Nanobody mutations against a Bacillota reactive intermediate/imine deaminase

Target, reactive intermediate/imine deaminase from Bacillota: MSLKVLNTEKAPGAIGPYSQGIQAGNLIFTSGQLPLNPTTGELTSDIRSATKQSLENVKNILESAGSSMDKIVKTLIFLKDMNDFAEMNEVYGSYFPTNPPARSAVQVARLPKDAIIEIEAIALV

Starting nanobody (VHH), with sequential numbering along each chain: QVQLQESGGGLVQAGGSLRLSCAASGITISFYAMAWYRQTPGKQRERIAIILWGNIARYVDSVKGRFTISRDDAKNTMYLQMNSLIPEDTAVYYCNLEGEFLGPDDEFWGRGTQVTVSS

Predicted starting complex, target first:
């Protein structure tokens, strides 16, 4: 079994010592996705738009490996402010209309680039 | 204290070339992504090239194939080689760091370097 490094221009490039994603056998692990626009590098600060941008970044990493959002088995959601949970959850739910993945969501003291949300996923190929 | 200093701009005829430099002090650039931006009057600063961790370069379509981003970690300096310049490339060019721990308040914009391409 070999590791495959995932790298797509449709998601934000790695700005530190990490890969956008790793495929290990039948599993794909994404890095935590900040709500960065992959083309402009702009960081979204509205929670609904930020949740969408972070999930689109996850989606694009998965699709670069031939996977999809419906193959996600686990997500981790890091929030700057738990008061944003309800609005985040409305957008998040729209990506998983049936059989949503296992999930953890937590409030953190600070995220990279002072982002308001970060989402990572584990998916099947 | 982190400081970034752009240089190498100037006036050049269309079809010509320029090489911009971004010298860094107060930080070691080898552990960061770095990017070139440009700004024309009345428009927002736009990122045109980035050199990612692992020396992977990405470019916007308008400069792809004509511009090359690089860096020399021993000199703590990033470069932008600009070939086949066109008048639309006229702008003030800026460099900046891209780092996981750098928030909006940690941006280190200098005065930039003017590039003017005459037709």
């Amino acid at each position: 079994m070999s590791l495959k490094v995932l790298n797509t221009e449709k998601a934000p490039g790695a700005i530190g010592p990490y890969s956008q994603g790793i495929q290990a056998g039948n599993l794909i692990f994404t890095s935590g996705q900040l709500p960065l626009n992959p083309t402009t590098g702009e960081l979204t600060s509205d929670i609904r738009s930020a949740t969408k941008q972070s999930l689109e970044n996850v989606k694009n990493i998965l699709e670069s490996a031939g996977s999809s959002m419906d193959k996600i088995v686990k997500t981790l959601i890091f929030l700057k402010d738990m008061n944003d949970f309800a609005e985040m959850n409305e957008v998040y739910g729209s990506y998983f209309p049936t059989n949503p993945p296992a999930r953890s969501a937590v409030q953190v003291a600070r995220l990279p680039k002072d982002a308001i949300i970060e989402i990572e996923a584990i998916a099947l190929v | 204290q982190v400081q970034l200093q752009e240089s190498g701009g100037g006036l050049v005829q269309a079809g010509g070339s320029l090489r911009l430099s971004c010298a860094a002090s107060g930080i070691t650039i080898s552990f960061y992504a770095m990017a070139w931006y440009r700004q024309t009057p009345g428009k927002q600063r736009e990122r045109i090239a980035i050199i990612l961790w692992g020396n992977i370069a990405r470019y916007v379509d308008s400069v792809k194939g004509r511009f090359t981003i690089s860096r020399d970690d021993a000199k703590n300096t990033m470069y932008l080689q600009m070939n086949s310049l066109i008048p639309e490339d006229t702008a003030v060019y800026y460099c900046n760091l891209e780092g996981e721990f750098l928030g909006p308040d940690d941006e280190f914009w200098g005065r930039g370097t003017q590039v003017t391409v005459s037709s």

All structures and binding effects described here were computed rather than measured, so even the plausible ones remain predictions.

1. The first mutant combined L52F in CDR2 with G103S in CDR3. Leu52 had packed against target Gly13, while Gly103 only grazed target Lys113 and Asp114. The pair was predicted to stabilize the complex and became the template, the best design so far. Phe52 covered target Gly13, Ala14 and Ile15, and binder Arg58 gained hydrogen bonds to the backbone of target Glu9 and Pro38. Ser103 made no steady contact. A flat ring probably suited this stretch of small and nonpolar residues, although neither mutation was tested alone.

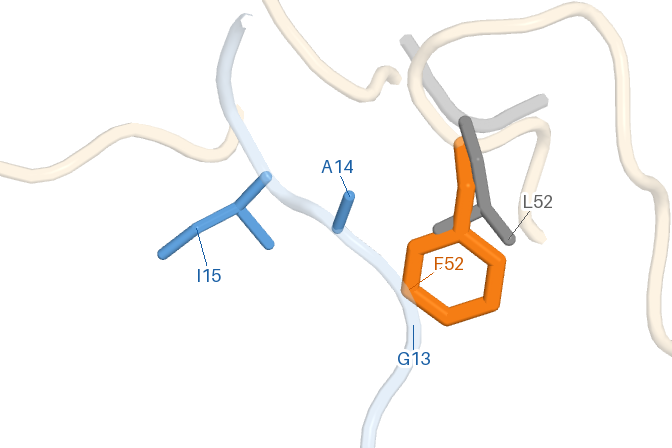
L52F beside target Gly13, Ala14 and Ile15, with the old side chain gray, the new one orange and target residues blue. Only one of the repeated predictions is pictured each time, with dashes for its possible hydrogen bonds; only those that persist from model to model count as bonds in the text.

2. G99A and F101W changed CDR3, where Gly99 had brushed target Ile15 and Lys113 and Phe101 had no consistent partner. Together they were predicted to stabilize the complex, and both entered the template. Ala99 remained marginal, but the Trp101 backbone hydrogen-bonded to target Arg110, and binder Ser103 now rested on target Asp114. The mutations may have helped by settling the loop's shape, since alanine is less flexible than glycine.

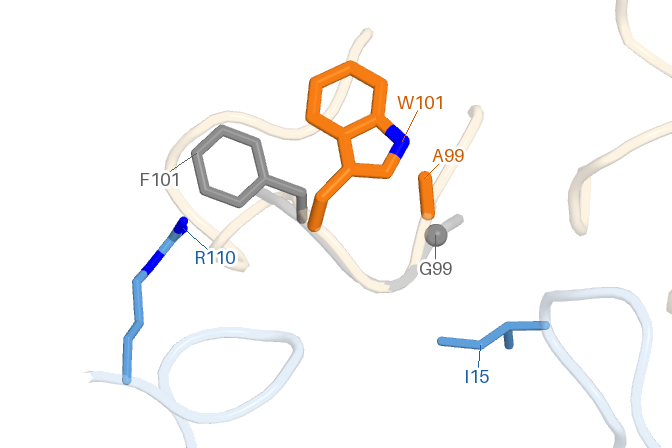
G99A and F101W with target Ile15 and Arg110.

3. L102Y replaced a CDR3 leucine that scarcely reached target Lys113. It was predicted to destabilize the complex and was dropped. Tyr102 made no more contact than leucine had, while binder Glu98 lost its salt bridge to target Lys113 and its packing on Ile15. The larger ring may have disturbed the loop indirectly.

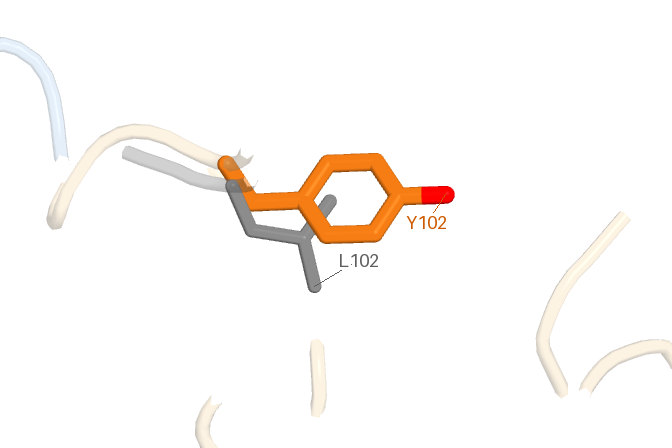
L102Y, with no target residue near enough to be drawn.

4. F52R was paired with S103N. Phe52 had lain across target Gly13 to Ile15, and Ser103 against target Asp114. Strong destabilization was predicted, and the template stayed. The mutant had no reliable binding pose, so its contacts could not be read. A charged arginine would plausibly suit the nonpolar patch poorly, but Asn103 could also have contributed.

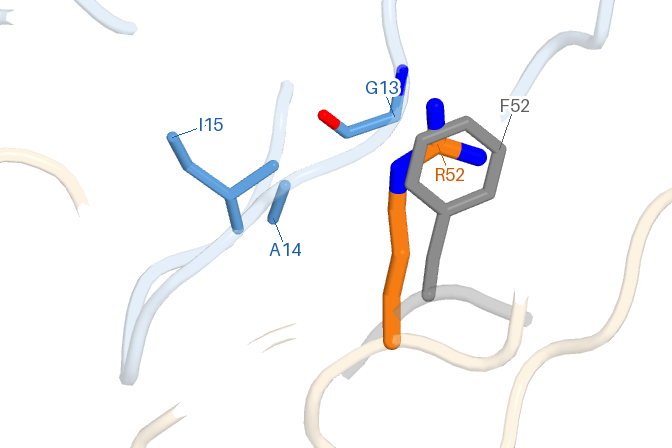
F52R with target Gly13, Ala14 and Ile15.

5. E100K and L102T both altered CDR3. Glu100 had packed on target Ile15 and Tyr18 and shared a backbone-to-backbone hydrogen bond with Lys113, which Leu102 only skimmed. This mutant was predicted to destabilize the complex greatly and was discarded. It could not be placed on the target with confidence. One possibility was repulsion between the new lysine and target Lys113.

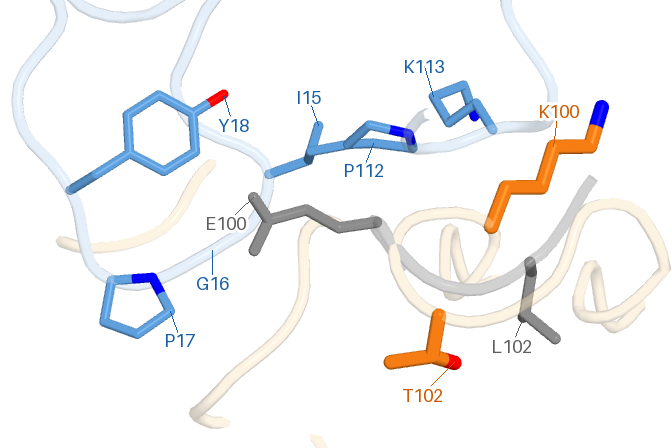
E100K and L102T laid onto the template's pose, near target Ile15, Tyr18 and Lys113.

6. F52N came with W101F, changing the ring on target Gly13 to Ile15 and the residue whose backbone bonded to target Arg110. The prediction was a much less stable complex, and neither mutation was kept. Phe101 preserved the Arg110 bond, but Asn52 made only glancing contact with target Ala14. Neighboring binder Trp53 lost its packing and backbone bond with Ala14, bonding to the target Gly16 backbone instead. These changes pointed toward the loss of the ring at 52 as the likelier cause.

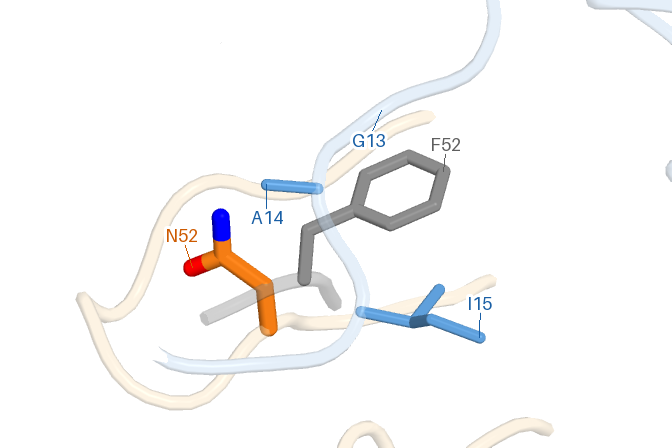
F52N with target Gly13, Ala14 and Ile15.

7. F52N was next combined with A99G. Phe52 had covered target Gly13 to Ile15, and Ala99 had lightly touched target Ile15 and Lys113. These mutations too were predicted to destabilize the complex strongly and were rejected. Asn52 hydrogen-bonded to the target Ala14 backbone and packed on Ile15, while Gly99 stayed peripheral. Binder Trp53 again gave up Ala14 for the Gly16 backbone. The repeated shift suggested that a small polar residue could not support the CDR2 arrangement as phenylalanine did.

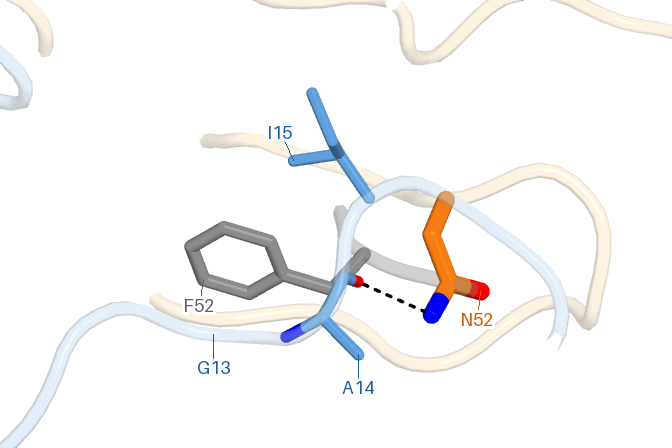
F52N alongside the target segment from Gly13 to Ile15.

8. E98Q and E100Q neutralized two CDR3 glutamates. Glu98 had packed on target Ile15 and formed a salt bridge with Lys113; Glu100 had touched Ile15 and Tyr18 and bonded to the Lys113 backbone. A large loss of stability was predicted, leaving the template unchanged. Gln98 made only a hydrogen bond to Lys113, and Gln100 merely packed against it. Binder Trp101 and Ser103 also lost target Arg110 and Asp114, respectively. Because glutamine is close to glutamate in size, negative charge at one or both positions probably helped hold CDR3 against this basic loop.

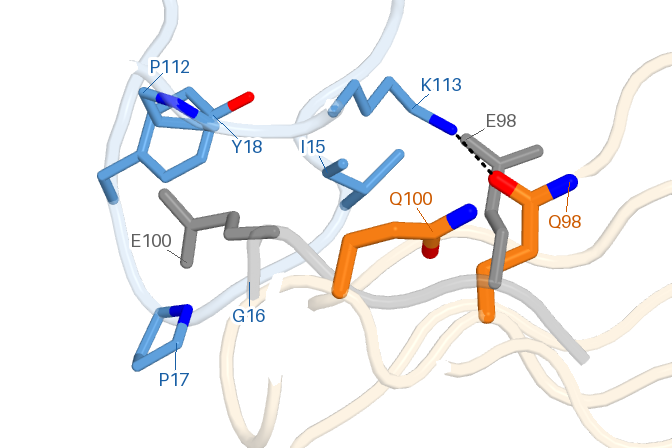
E98Q and E100Q near target Ile15, Tyr18 and Lys113.

9. F52M and E100S changed the residues on either side of target Ile15. Phe52 had also covered target Gly13 and Ala14, and Glu100 had reached Tyr18 and the Lys113 backbone. The complex was predicted to be heavily destabilized, so the mutant was set aside. No dependable pose emerged. Methionine lacks a flat face, and serine is short and uncharged, so either could have been responsible.

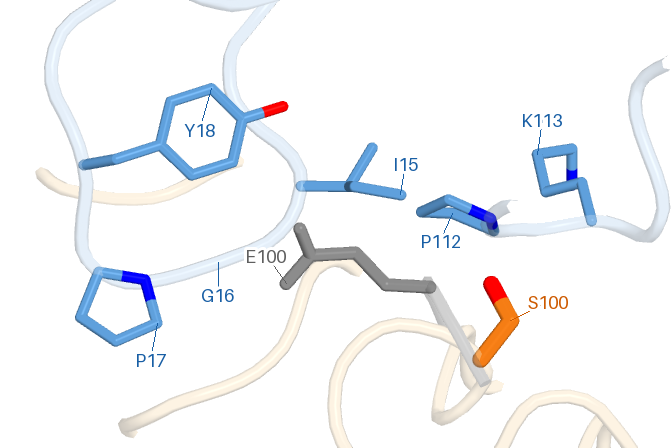
E100S near target Ile15, Tyr18 and Lys113.

10. R58M in CDR2 was combined with S103L. Arg58 had hydrogen-bonded to the backbone of target Thr8, Glu9, Ala11 and Pro38 and packed on Glu9, while Ser103 had touched target Asp114. The pair was predicted to destabilize the complex severely and was not retained. The nanobody shifted, leaving Met58 just brushing target Pro38 and Thr39 and Leu103 without a steady partner. Binder Glu100 lost its hold on target Ile15 and the Lys113 backbone. Methionine cannot donate side-chain hydrogen bonds to backbone carbonyls, which probably removed an anchor.

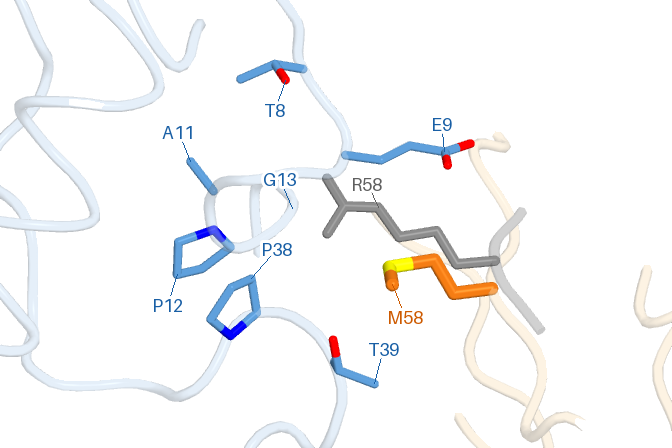
R58M with target Thr8, Glu9, Ala11, Pro38 and Thr39.

11. A33I in CDR1 accompanied E100R. Both original residues had packed on target Ile15, and Glu100 had also contacted Tyr18 and the Lys113 backbone. The combination was predicted to destabilize the complex sharply, and the template stood. Its pose was too uncertain to interpret. As with E100K, a positive charge near target Lys113 was a suspect, though this mutant could not separate the two mutations.

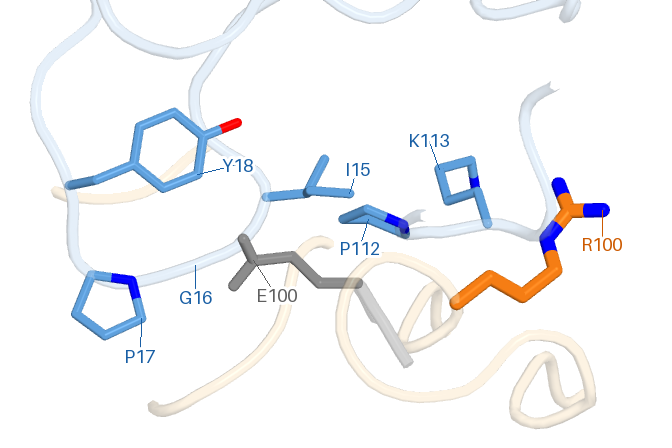
E100R laid onto the template's pose, near target Ile15, Tyr18 and Lys113.

12. I56L in CDR2 was tried with E100Y. Ile56 had hardly touched target Asn7, whereas Glu100 had engaged target Ile15, Tyr18 and the Lys113 backbone. Destabilization was predicted, and the mutant was passed over. Leu56 stayed marginal. Tyr100 kept the Ile15 packing and the backbone bond, and exchanged Tyr18 for target Pro112. That retained grip may explain why the loss was smaller than in the other position 100 mutants, even without the negative charge.

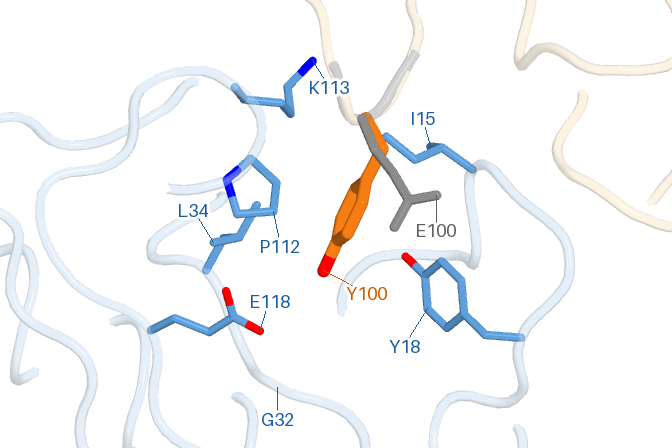
E100Y among target Ile15, Tyr18, Pro112 and Lys113.

13. A33I was then made alone, enlarging the alanine that packed on target Ile15. It was predicted to stabilize the complex and became the new template. Ile33 still packed on Ile15, probably filling the nonpolar space more fully. Binder Lys64 gained a salt bridge with target Glu9, while binder Arg58 released target Pro38 and Glu98 released Ile15. The result implicated E100R in the loss predicted for mutant 11.

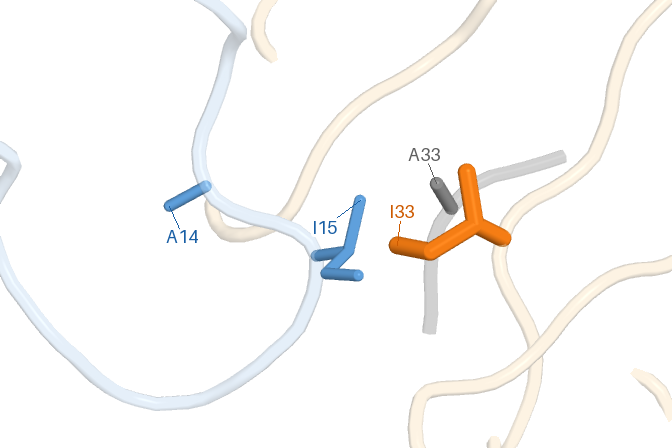
A33I with target Ala14 and Ile15.

14. R58Y replaced the arginine that bonded to the backbone of target Thr8, Glu9 and Ala11 and packed on Glu9. This single mutation was predicted to destabilize the complex greatly and was rejected. Tyr58 still packed on Glu9 and hydrogen-bonded to target Asn7, but the backbone bonds were gone. A hydroxyl apparently could not replace the guanidinium group, which can donate to several carbonyls at once.

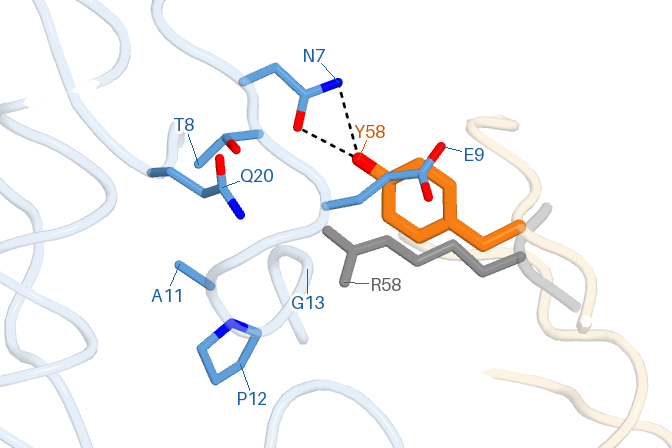
R58Y with target Asn7, Thr8, Glu9 and Ala11.

15. R58P and S103D changed the arginine bonded to target Thr8, Glu9 and Ala11 and the serine resting on target Asp114. A far less stable complex was predicted, and neither mutation was adopted. No trustworthy pose was found. Proline offers no hydrogen-bond donor and may distort the CDR2 strand, while aspartate would bring a like charge toward Asp114.

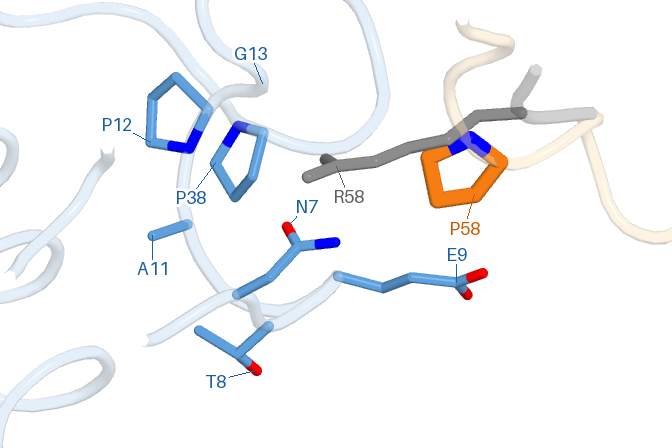
R58P laid onto the template's pose, near target Thr8, Glu9 and Ala11.

16. S103D was made by itself at the serine touching target Asp114. It was predicted to destabilize the complex strongly, so Ser103 stayed. Asp103 formed a salt bridge with target Arg110 but sat close to the negative Asp114. Binder Trp101 lost its backbone bond to Arg110, and binder Pro104 its packing on target Leu43. Repulsion and loop rearrangement probably outweighed the new ion pair, and could have accounted for mutant 15 even without the proline.

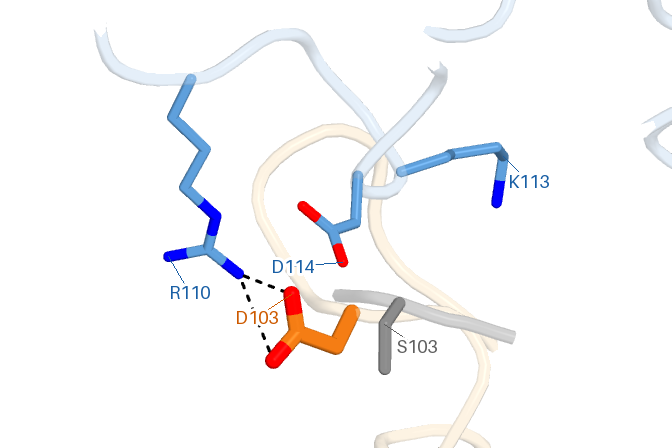
S103D with target Arg110, Lys113 and Asp114.

17. F52W was paired with E107Q in CDR3. Phe52 had packed on target Gly13, Ala14 and Ile15, and Glu107 had formed a salt bridge with target Lys113. The mutant was predicted to destabilize the complex substantially and was discarded. Trp52 touched Gly13 and Ile15 but no longer Ala14, and Gln107 barely reached Lys113. An oversized ring, the lost salt bridge or both could have explained the large drop.

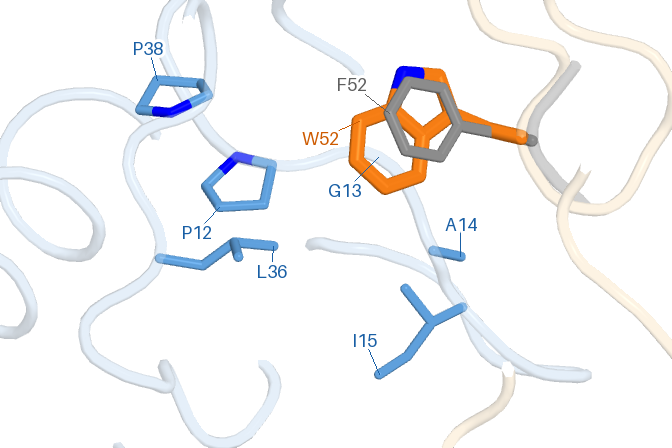
F52W with target Gly13, Ala14 and Ile15.

The best design overall was mutant 13, carrying A33I, L52F, G99A, F101W and G103S. Its modelled interface was confident, and it was predicted to form a far more stable complex than the starting nanobody.

Final sequence: QVQLQESGGGLVQAGGSLRLSCAASGITISFYIMAWYRQTPGKQRERIAIIFWGNIARYVDSVKGRFTISRDDAKNTMYLQMNSLIPEDTAVYYCNLEAEWLSPDDEFWGRGTQVTVSS

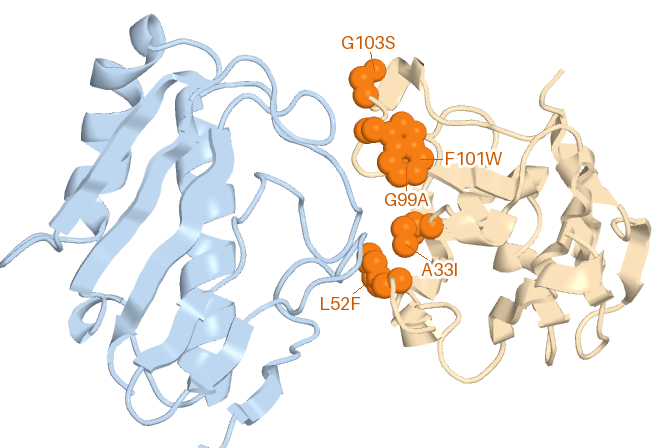
The whole final complex, with the target pale blue, the binder pale orange and side chains that differ from the start as orange spheres.

The predictions favored nonpolar cover for the target loop from Gly13 to Pro17. Binder Ile33 packed on Ile15, Phe52 spanned Gly13 to Ile15, and Trp53 packed on Ala14, Gly16 and Pro17 while bonding to the Ala14 backbone. Mutants with charged, polar, flexible or larger replacements for Phe52 all fared much worse, though each carried a second mutation. Nearby, the exposed backbone of target Thr8, Glu9 and Ala11 favored arginine at binder position 58. Framework Lys64 paired with target Glu9, and Arg47 bonded to the target Thr39 backbone, but neither was varied.

Around target Lys113, the predictions favored an acidic CDR3, with Glu98 and Glu107 forming salt bridges and Glu100 bonding through its backbone while packing on Ile15. They also favored keeping Ala99, Trp101 and Leu102, with a small neutral serine at 103 beside target Asp114. The changes to avoid were positive charge at 100, neutralizing the CDR3 glutamates, tyrosine at 102, aspartate at 103, and giving up Phe52 or Arg58.